# Nanobody variants against an avian acyl carrier protein

Target, acyl carrier protein from birds: GTARITARITARYSPDHSPVPPGPARITAQYSPVQPGSQPSTLPPLTLADIKERVLYVLKLYDKIDPEKLTAESHFMKDLGLDSLDQVEIIMAMEDEFGFEIPDGDAEKLMCPQEIVDYIADKKDIYE

Starting nanobody (VHH), 116 residues: QVQLQESGGGLVQAGGSLRLSCAASGNISHFNASGWYRQAPGKEREFVAGIARGMTYYADSVKGRFTISRDNAKNTVYLQMNSLKPEDTAVYYCAALLRSLRKRYWGQGTQVTVSS

Backbone model:
Amino acid sequence: GTARITARITARYSPDHSPVPPGPARITAQYSPVQPGSQPSTLPPLTLADIKERVLYVLKLYDKIDPEKLTAESHFMKDLGLDSLDQVEIIMAMEDEFGFEIPDGDAEKLMCPQEIVDYIADKKDIYE
Amino acid sequence: QVQLQESGGGLVQAGGSLRLSCAASGNISHFNASGWYRQAPGKEREFVAGIARGMTYYADSVKGRFTISRDNAKNTVYLQMNSLKPEDTAVYYCAALLRSLRKRYWGQGTQVTVSS
């Protein structure tokens, strides 16, 4: 769920302990007041750009990926030199980042960052 | 805890065959992906073959000669190596990914030596 997304991203955002100001391009655990006396979590709506930023961010942390070769269109095996176990490990990292499981029949088709972005956007009903 | 143990390595003449096994121990239902890597003296570890989601993958240098397979009931992965060449000489490592633990596991390695 939401907590898993927060835990994976916050290692990069932790220095800013205040409520996240409007305008960051990144998705973070953001809170806004909803009711007096409660602390609900309110996050800005996810956008396609947010999903893409988070997908590329996670991939840049993968030690076998040269960040200078990484684009949304870079094929994991043909362009980035990864093997099949690396692809599975990347999908597992994306499941953790976005908080849901990707069935094997869908996961096997995701071979570049843009395909992962499109899949996540479709599953979360995000069109913009 | 999950432990991987390779077996089946040894000395074989060029043109011969070996079958490597990688058995997993521990309380798991199945691996999400499994594969074989190898490391020759003075070289970096390289991918040999993998099986993930029912699909198999091979390095170009072994296609048509090596076959990876998996027995989920035994949590065991096999590498059938045919038409072996001296350049196949290496320590072969089994690797596996277990989704429930979000972790890649490695075996200790088994030596394969192909003599001319």
């Amino acid at each position: 769920g939401t907590a898993r997304i927060t835990a994976r991203i916050t290692a990069r955002y932790s220095p800013d302990h205040s409520p996240v100001p409007p305008g960051p391009a990144r998705i973070t655990a953001q809170y806004s007041p909803v009711q007096p006396g409660s602390q609900p979590s309110t996050l800005p709506p996810l956008t396609l750009a947010d999903i893409k930023e988070r997908v590329l961010y996670v991939l840049k942390l993968y030690d076998k990926i040269d960040p200078e070769k990484l684009t949304a269109e870079s094929h994991f095996m043909k362009d980035l030199g990864l093997d099949s176990l690396d692809q599975v490990e990347i999908i597992m990292a994306m499941e953790d980042e976005f908080g849901f499981e990707i069935p094997d029949g869908d996961a096997e088709k995701l071979m570049c960052p843009q395909e992962i972005v499109d899949y996540i956007a479709d599953k979360k009903d995000i069109y913009e | 805890q999950v432990q991987l143990q390779e077996s089946g390595g040894g000395l074989v003449q060029a043109g011969g065959s070996l079958r490597l096994s990688c058995a997993a121990s521990g309380n798991i239902s199945h691996f999400n992906a499994s594969g074989w890597y190898r490391q020759a003296p003075g070289k970096e570890r390289e991918f040999v073959a993998g099986i993930a989601r029912g699909m198999t993958y091979y390095a170009d240098s072994v296609k048509g000669r090596f076959t990876i397979s998996r027995d989920n009931a035994k949590n065991t992965v096999y590498l059938q190596m045919n038409s072996l060449k001296p350049e196949d000489t290496a320590v072969y490592y089994c690797a596996a990914l277990l989704r429930s633990l979000r972790k890649r596991y490695w075996g200790q390695g088994t030596q394969v030596t192909v003599s001319s």

The site is a largely helical, acidic surface of the target, where Asp83, Asp86, Glu89, Glu95 and Asp96 lie around the hydrophobic Leu85, Val88 and Met92. The starting binder meets it with all three CDRs and with framework residues Tyr37 and Phe47. Numbering runs sequentially along each chain and follows no antibody scheme.

Every structure and every effect on binding described here comes from computation, with no experimental measurement behind it.

## 1. A52Q

A52Q, in CDR2, is predicted to be harmless, with no real gain over the starting design. Alanine only grazes the target's Val88, and glutamine extends that faint contact to Ser84, Gln87 and Glu108. The pose shifts: the binder's Asn32 and Arg99 gain hydrogen bonds while its Arg53 loses one to target Gln87. These changes may cancel, and the starting design remains the running best.

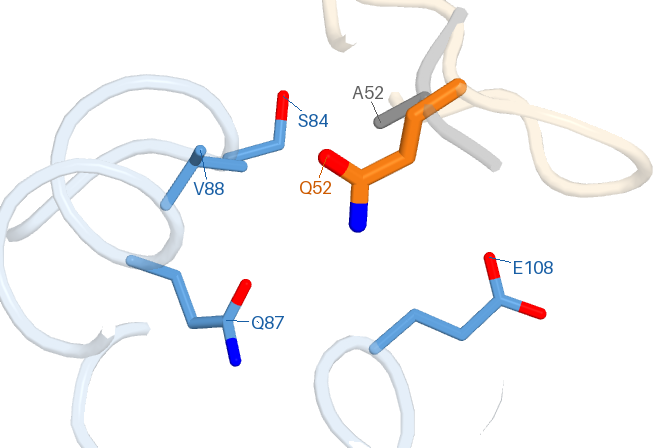
A52Q beside target Ser84, Gln87, Val88 and Glu108, with the old side chain gray, the new one orange and target residues blue. Here and below, any dashes link polar atoms that lie close in one sampled model; the text follows the consensus of the predictions, so the two can differ.

## 2. A33V

The CDR1 swap A33V is predicted to be very harmful. Alanine rests against the target's Val88, whereas valine meets Leu85 and Met92 in a shifted pose, and the binder's Arg53 loses several contacts. The branched side chain may be too bulky to let the binder sit as before. Ala33 stays.

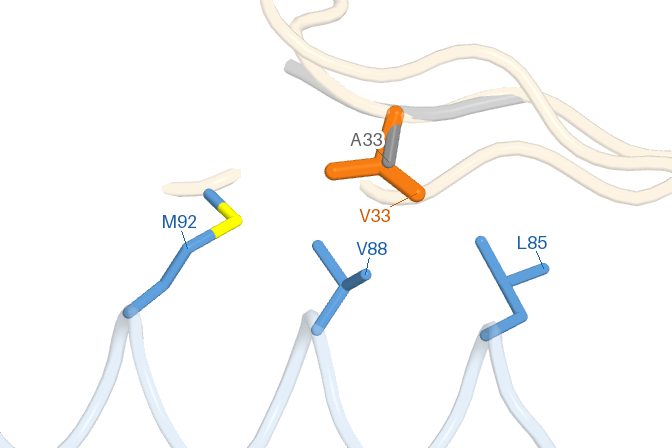
A33V with target Leu85, Val88 and Met92, the old binder overlaid on the new pose.

## 3. R104F

For R104F, in CDR3, the predicted effect is severely harmful. Arginine lies against the target's Leu85 and forms salt bridges with Asp86 and Glu89, though it also sits near the like-charged Lys64. Phenylalanine instead contacts Pro24, Arg26 and Glu89 as the pose moves, and the binder's Leu97 comes off target Leu85 and Glu89. The lost charge probably helped anchor CDR3, so the arginine is kept.

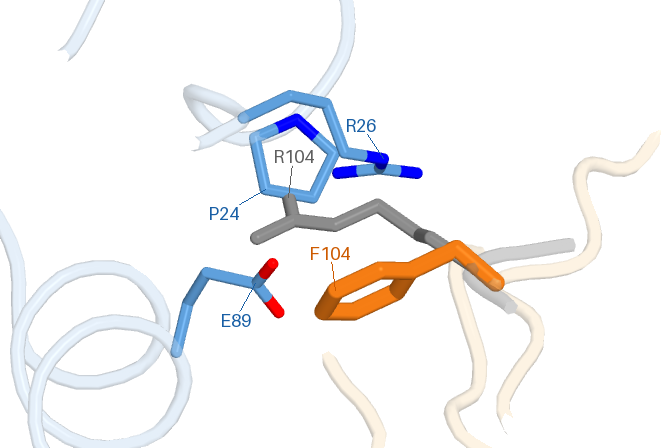
R104F with target Pro24, Arg26 and Glu89, the old binder overlaid on the new pose.

## 4. L97T, R99K, R102M

Together, the CDR3 swaps L97T, R99K and R102M are predicted to be harmful. Threonine gives up leucine's contacts with the target's Leu85 and Val88, touching Met92 and hydrogen bonding to Glu89 instead. The binder's Lys99 preserves the salt bridge to target Glu95, but its Met102 cannot pair with Asp96. Lost hydrophobic cover and lost charge are both plausible causes, and none of the swaps is kept.

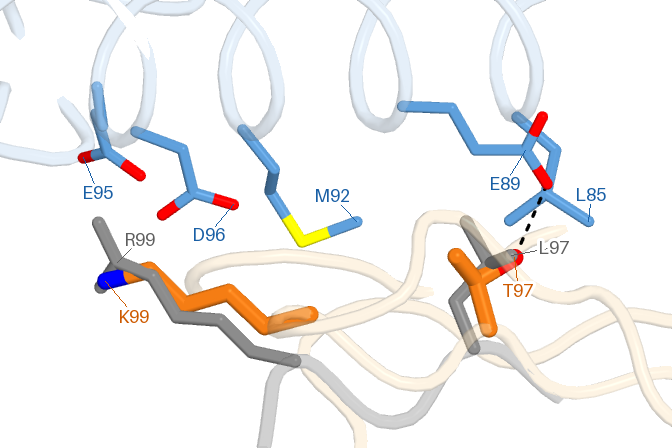
L97T and R99K with target Leu85, Glu89, Met92, Glu95 and Asp96, the old binder overlaid on the new pose.

## 5. R102L

R102L, alone in CDR3, is predicted to be harmful. Leucine trades arginine's salt bridge with the target's Asp96 for packing against Met92 and Ala93. The pose shifts, and the binder's Ala33 and Leu97 both leave target Val88. Hydrophobic contact here seems a poor substitute for charge pairing, and the running best is unchanged.

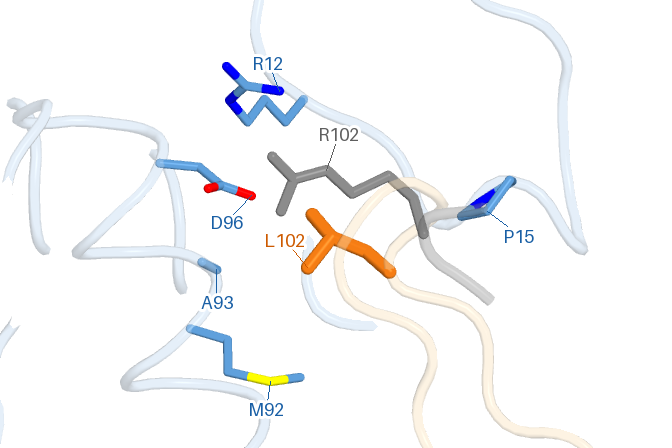
R102L with target Met92, Ala93 and Asp96, the old binder overlaid on the new pose.

## 6. G50Y, L97I, R102S

Combining G50Y in CDR2 with L97I and R102S in CDR3 is predicted to be very harmful. The variant has no reliable pose, so its contacts cannot be read. Tyrosine might crowd the target's Ser84 and Leu85, which glycine only skims, and serine lacks the charge that paired with Asp96. Isoleucine's part is unknown, and the set is dropped.

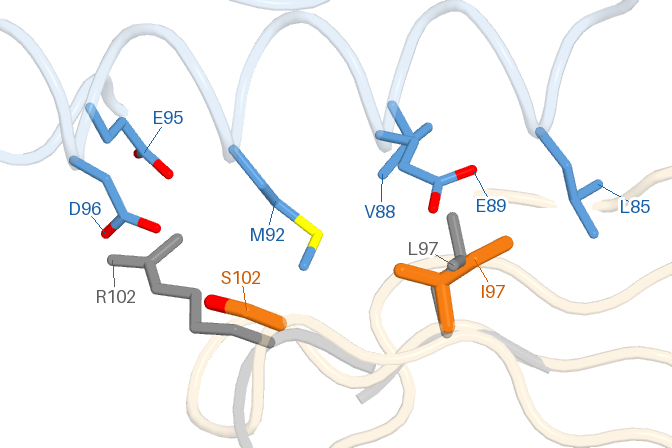
L97I and R102S near target Leu85, Val88, Glu89 and Asp96, the variant overlaid on the earlier design's pose.

## 7. R53G

In CDR2, R53G is predicted to be helpful. Arginine hydrogen bonds to the target's Gln87 and lies against Val88, Asp104, Ala107 and Glu108, while glycine merely brushes Glu108. The binder's Arg102 also loses its packing against target Asp96. These contacts do not explain the gain, though glycine might relieve crowding or let the loop bend more easily. This variant becomes the running best.

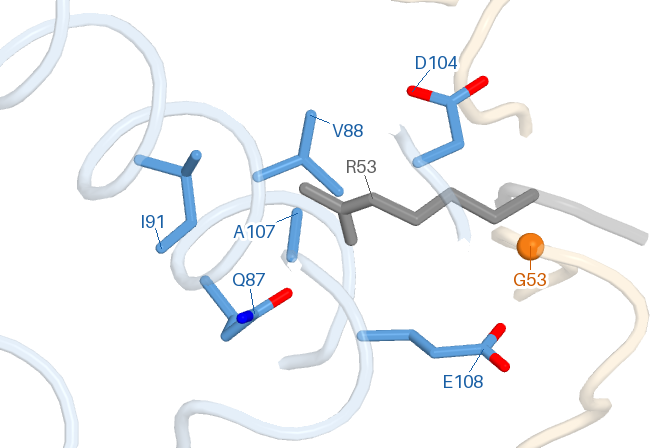
R53G with target Gln87, Val88, Asp104, Ala107 and Glu108.

## 8. A52Q, L97V, L98S

A52Q in CDR2, joined by L97V and L98S in CDR3, is predicted to be helpful. Glutamine now hydrogen bonds to the target's Gln87 and settles against Val88 and Glu108, all former partners of the binder's Arg53. Valine keeps leucine's contacts with target Leu85, Val88 and Glu89 and adds Met92, which serine, like the leucine it replaces, hardly touches.

Elsewhere, the binder's Arg102 gains a hydrogen bond to the target's Met92 backbone, and its Ala33 leaves Val88. A52Q made no difference in variant 1, so Gly53 may have made room for it, but the credit could equally belong to the CDR3 swaps. All three join R53G in the running best.

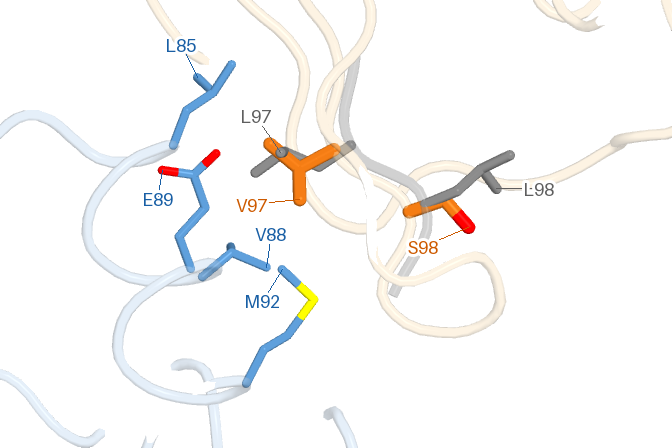
L97V and L98S with target Leu85, Val88, Glu89 and Met92.

## 9. I28N, H30Y, S34M

The swaps I28N, H30Y and S34M, in and beside CDR1, are predicted to be harmless. Binder position 28 has no lasting contact either way, while positions 30 and 34 stay at the fringe of the target's Asp104 and Leu85, respectively. With nothing gained, the running best stands.

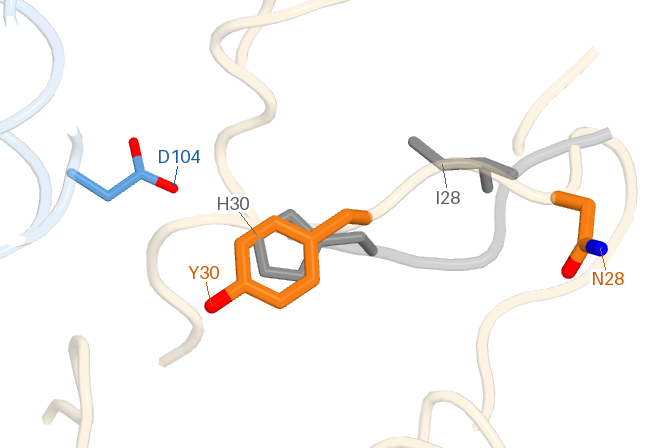
H30Y and I28N with target Asp104, the old binder overlaid on the new pose.

## 10. R104M

A harmful effect is predicted for R104M in CDR3. Methionine retains arginine's packing against the target's Leu85 and Glu89 but forfeits the salt bridges to Asp86 and Glu89. The binder's Val97 also loses touch with target Glu89. Read alongside R104F, this suggests that the position needs positive charge as well as a long side chain. The swap is dropped.

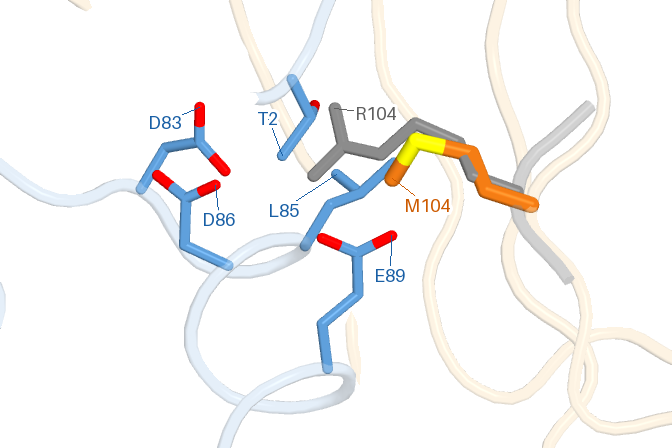
R104M with target Leu85, Asp86 and Glu89.

## 11. K103R

K103R, also in CDR3, is predicted to be harmless. Lysine and arginine carry the same charge, and neither does more than graze the target's Met92, which probably explains the lack of change. The running best keeps its lysine.

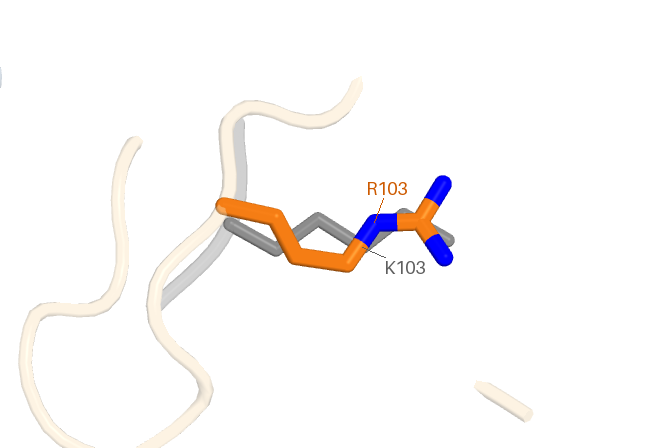
K103R, with no target residue close enough to be drawn.

## 12. Q52M, Y57V, R99Y

Q52M and Y57V in CDR2, with R99Y in CDR3, are predicted to be strongly harmful. Methionine keeps glutamine's neighbors but loses the hydrogen bond to the target's Gln87. Valine still reaches target Met77 but no longer Ser84.

In the running best, the binder's Arg99 forms salt bridges with target Glu95 and Asp104 and a hydrogen bond to the Ile102 backbone. Tyrosine lies against Val88, Ile91, Met92 and Asp104 without making those bonds. The combined polar losses are a likely cause, though no one swap can be blamed, and none is kept.

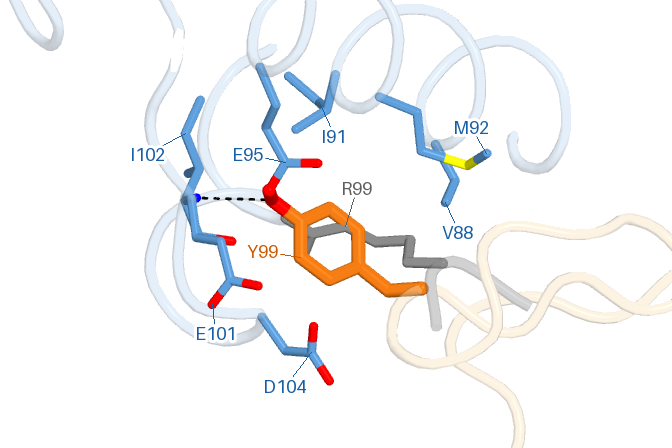
R99Y with target Val88, Ile91, Met92, Glu95, Ile102 and Asp104.

## 13. T56E

The prediction for T56E, in CDR2, is harmless. Neither threonine nor glutamate holds a steady contact, so the added negative charge presumably stays clear of the acidic target. It brings no benefit and is not carried forward.

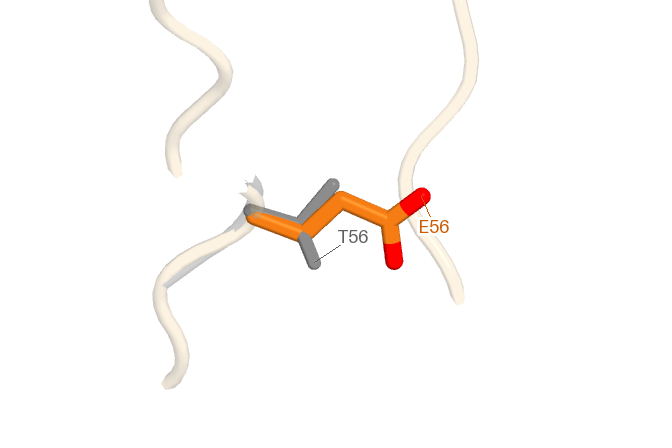
T56E, the old binder overlaid on the new pose, with no target residue near enough to be drawn.

## 14. A33V, V97T, S98G

A33V in CDR1, plus V97T and S98G in CDR3, is predicted to be very harmful. The binder's Val33 touches target Ser84 and Val88 as well as alanine's partner Leu85. Its Thr97 holds target Leu85 and Val88 but loses Glu89 and Met92, and its Gly98 remains peripheral. The binder's Arg102 also loses its hydrogen bond to the Met92 backbone.

A33V was costly alone in variant 2, so crowding may recur, although polar threonine could contribute too. The running best does not change.

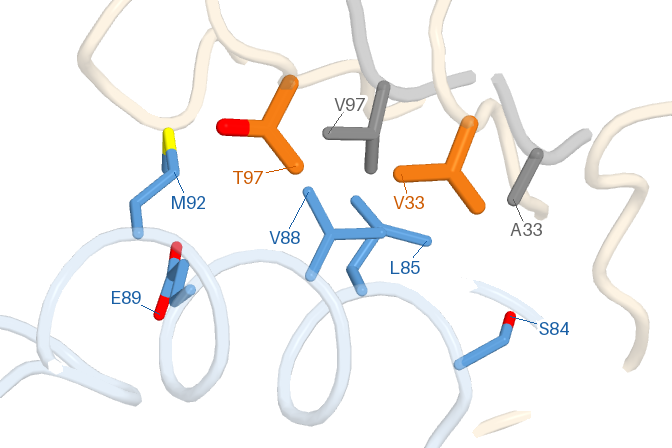
V97T and A33V with target Ser84, Leu85, Val88, Glu89 and Met92.

## 15. S34M

Taken alone, S34M at the edge of CDR1 is predicted to be harmless. Methionine is longer and more hydrophobic than serine, yet it makes the same marginal contact with the target's Leu85, as in variant 9. Serine is retained.

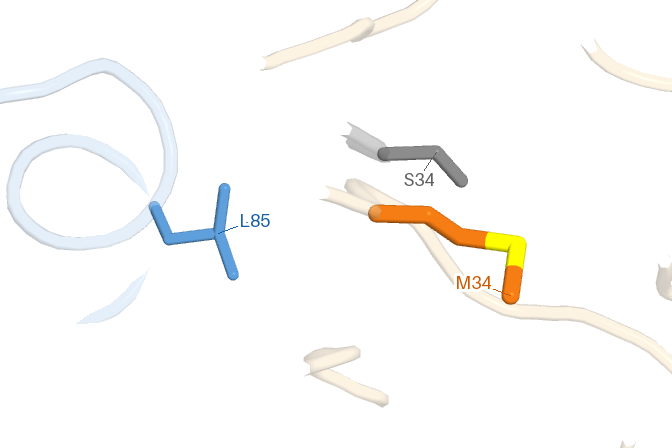
S34M with target Leu85.

## 16. S29V, H30Y, M55I

S29V and H30Y in CDR1, together with M55I in CDR2, are predicted to be harmless. Binder positions 29 and 55 have no persistent contact before or after, and tyrosine only skims the target's Asp104, as histidine does. These side chains seem too peripheral to matter much, and the set is not adopted.

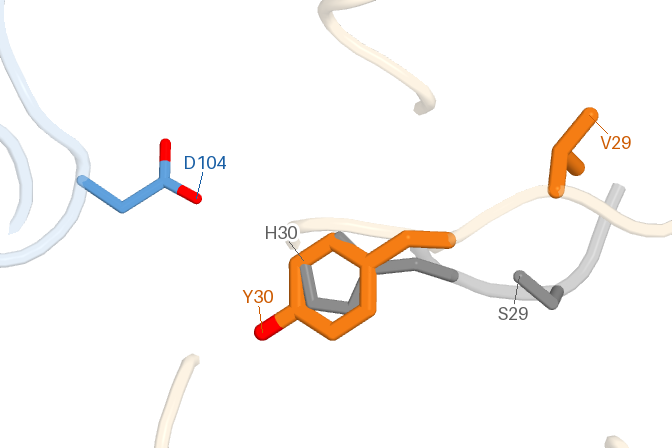
H30Y and S29V with target Asp104.

## 17. G50A

G50A, in CDR2, is predicted to be harmless. Glycine brushes the target's Ser84, and alanine brushes Leu85 too. The binder's Gln52 exchanges its packing on target Val88 and Glu108 for Ser84. A methyl group appears to fit without net benefit, so the running best keeps glycine.

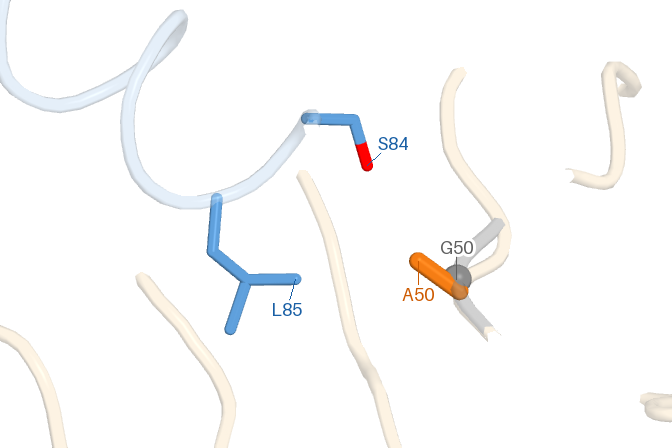
G50A with target Ser84 and Leu85.

## 18. A95Q, R99Y, R102K

The CDR3 combination A95Q, R99Y and R102K is predicted to be severely harmful. No dependable pose emerges, so any explanation rests on the old contacts. Glutamine adds bulk where alanine just reaches the target's Leu85, and tyrosine removes the charge that paired with Glu95 and Asp104. Lysine stays positive but may not reproduce arginine's bonds to target Glu95, Asp96 and the Met92 backbone. All three are discarded.

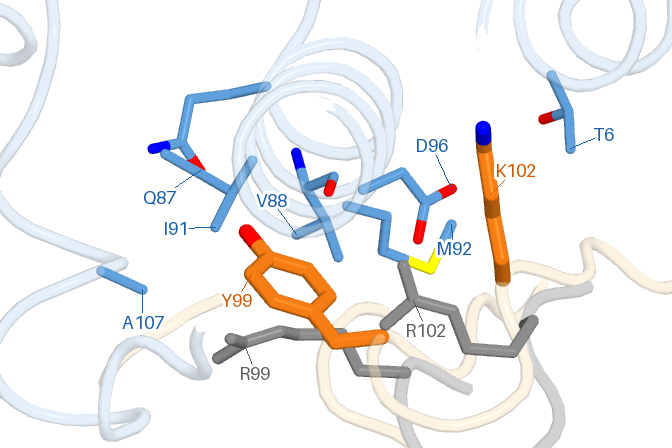
R99Y and R102K near target Val88, Ile91, Met92 and Asp96, the variant overlaid on the earlier design's pose.

## The overall best design

Variant 8 is the overall best, carrying A52Q, R53G, L97V and L98S. It is predicted to bind far better than the starting design, and its interface is modelled with confidence.

Final sequence: QVQLQESGGGLVQAGGSLRLSCAASGNISHFNASGWYRQAPGKEREFVAGIQGGMTYYADSVKGRFTISRDNAKNTVYLQMNSLKPEDTAVYYCAAVSRSLRKRYWGQGTQVTVSS

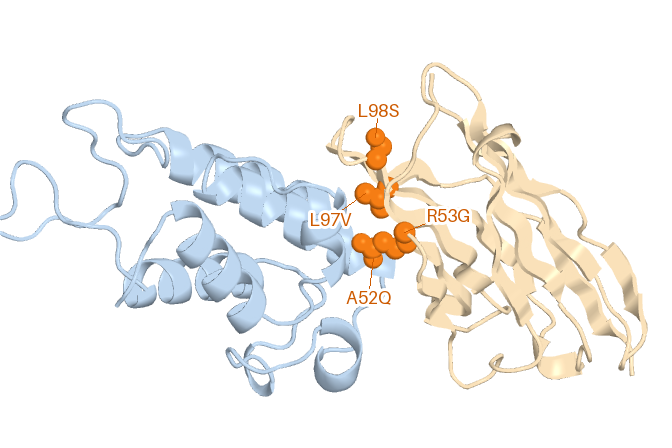
The whole final complex, with the target pale blue, the binder pale orange and the side chains that differ from the start as orange spheres.

## What this target wants

The predictions favor a compact hydrophobic center bordered by positive charge. The binder's Val97 covers target Leu85, Val88, Glu89 and Met92, with a small Ala33 beside Leu85. Around them, binder Arg104 pairs with target Asp86 and Glu89, Arg102 with Glu95 and Asp96, and Arg99 with Glu95 and Asp104. Single swaps support the arginines at 102 and 104, while the evidence for positions 97 and 99 comes only from combinations.

In CDR2, the predictions favor glycine at 53, alongside a Gln52 that hydrogen bonds to target Gln87. The binder's Tyr57 rests on target Met77 and Ser84, its Tyr37 and Phe47 meet Asp83, and its Asn32 bonds to Asp104, though none of these four is tested alone. Binder positions 28 to 30, 34, 55, 56 and 103 tolerate the swaps tried without gaining from them.

The predictions disfavor valine at binder position 33 and uncharged replacements for the arginines at 102 and 104. Less certainly, they also argue against threonine at 97, tyrosine at 99 and bulky side chains at 50 or 95.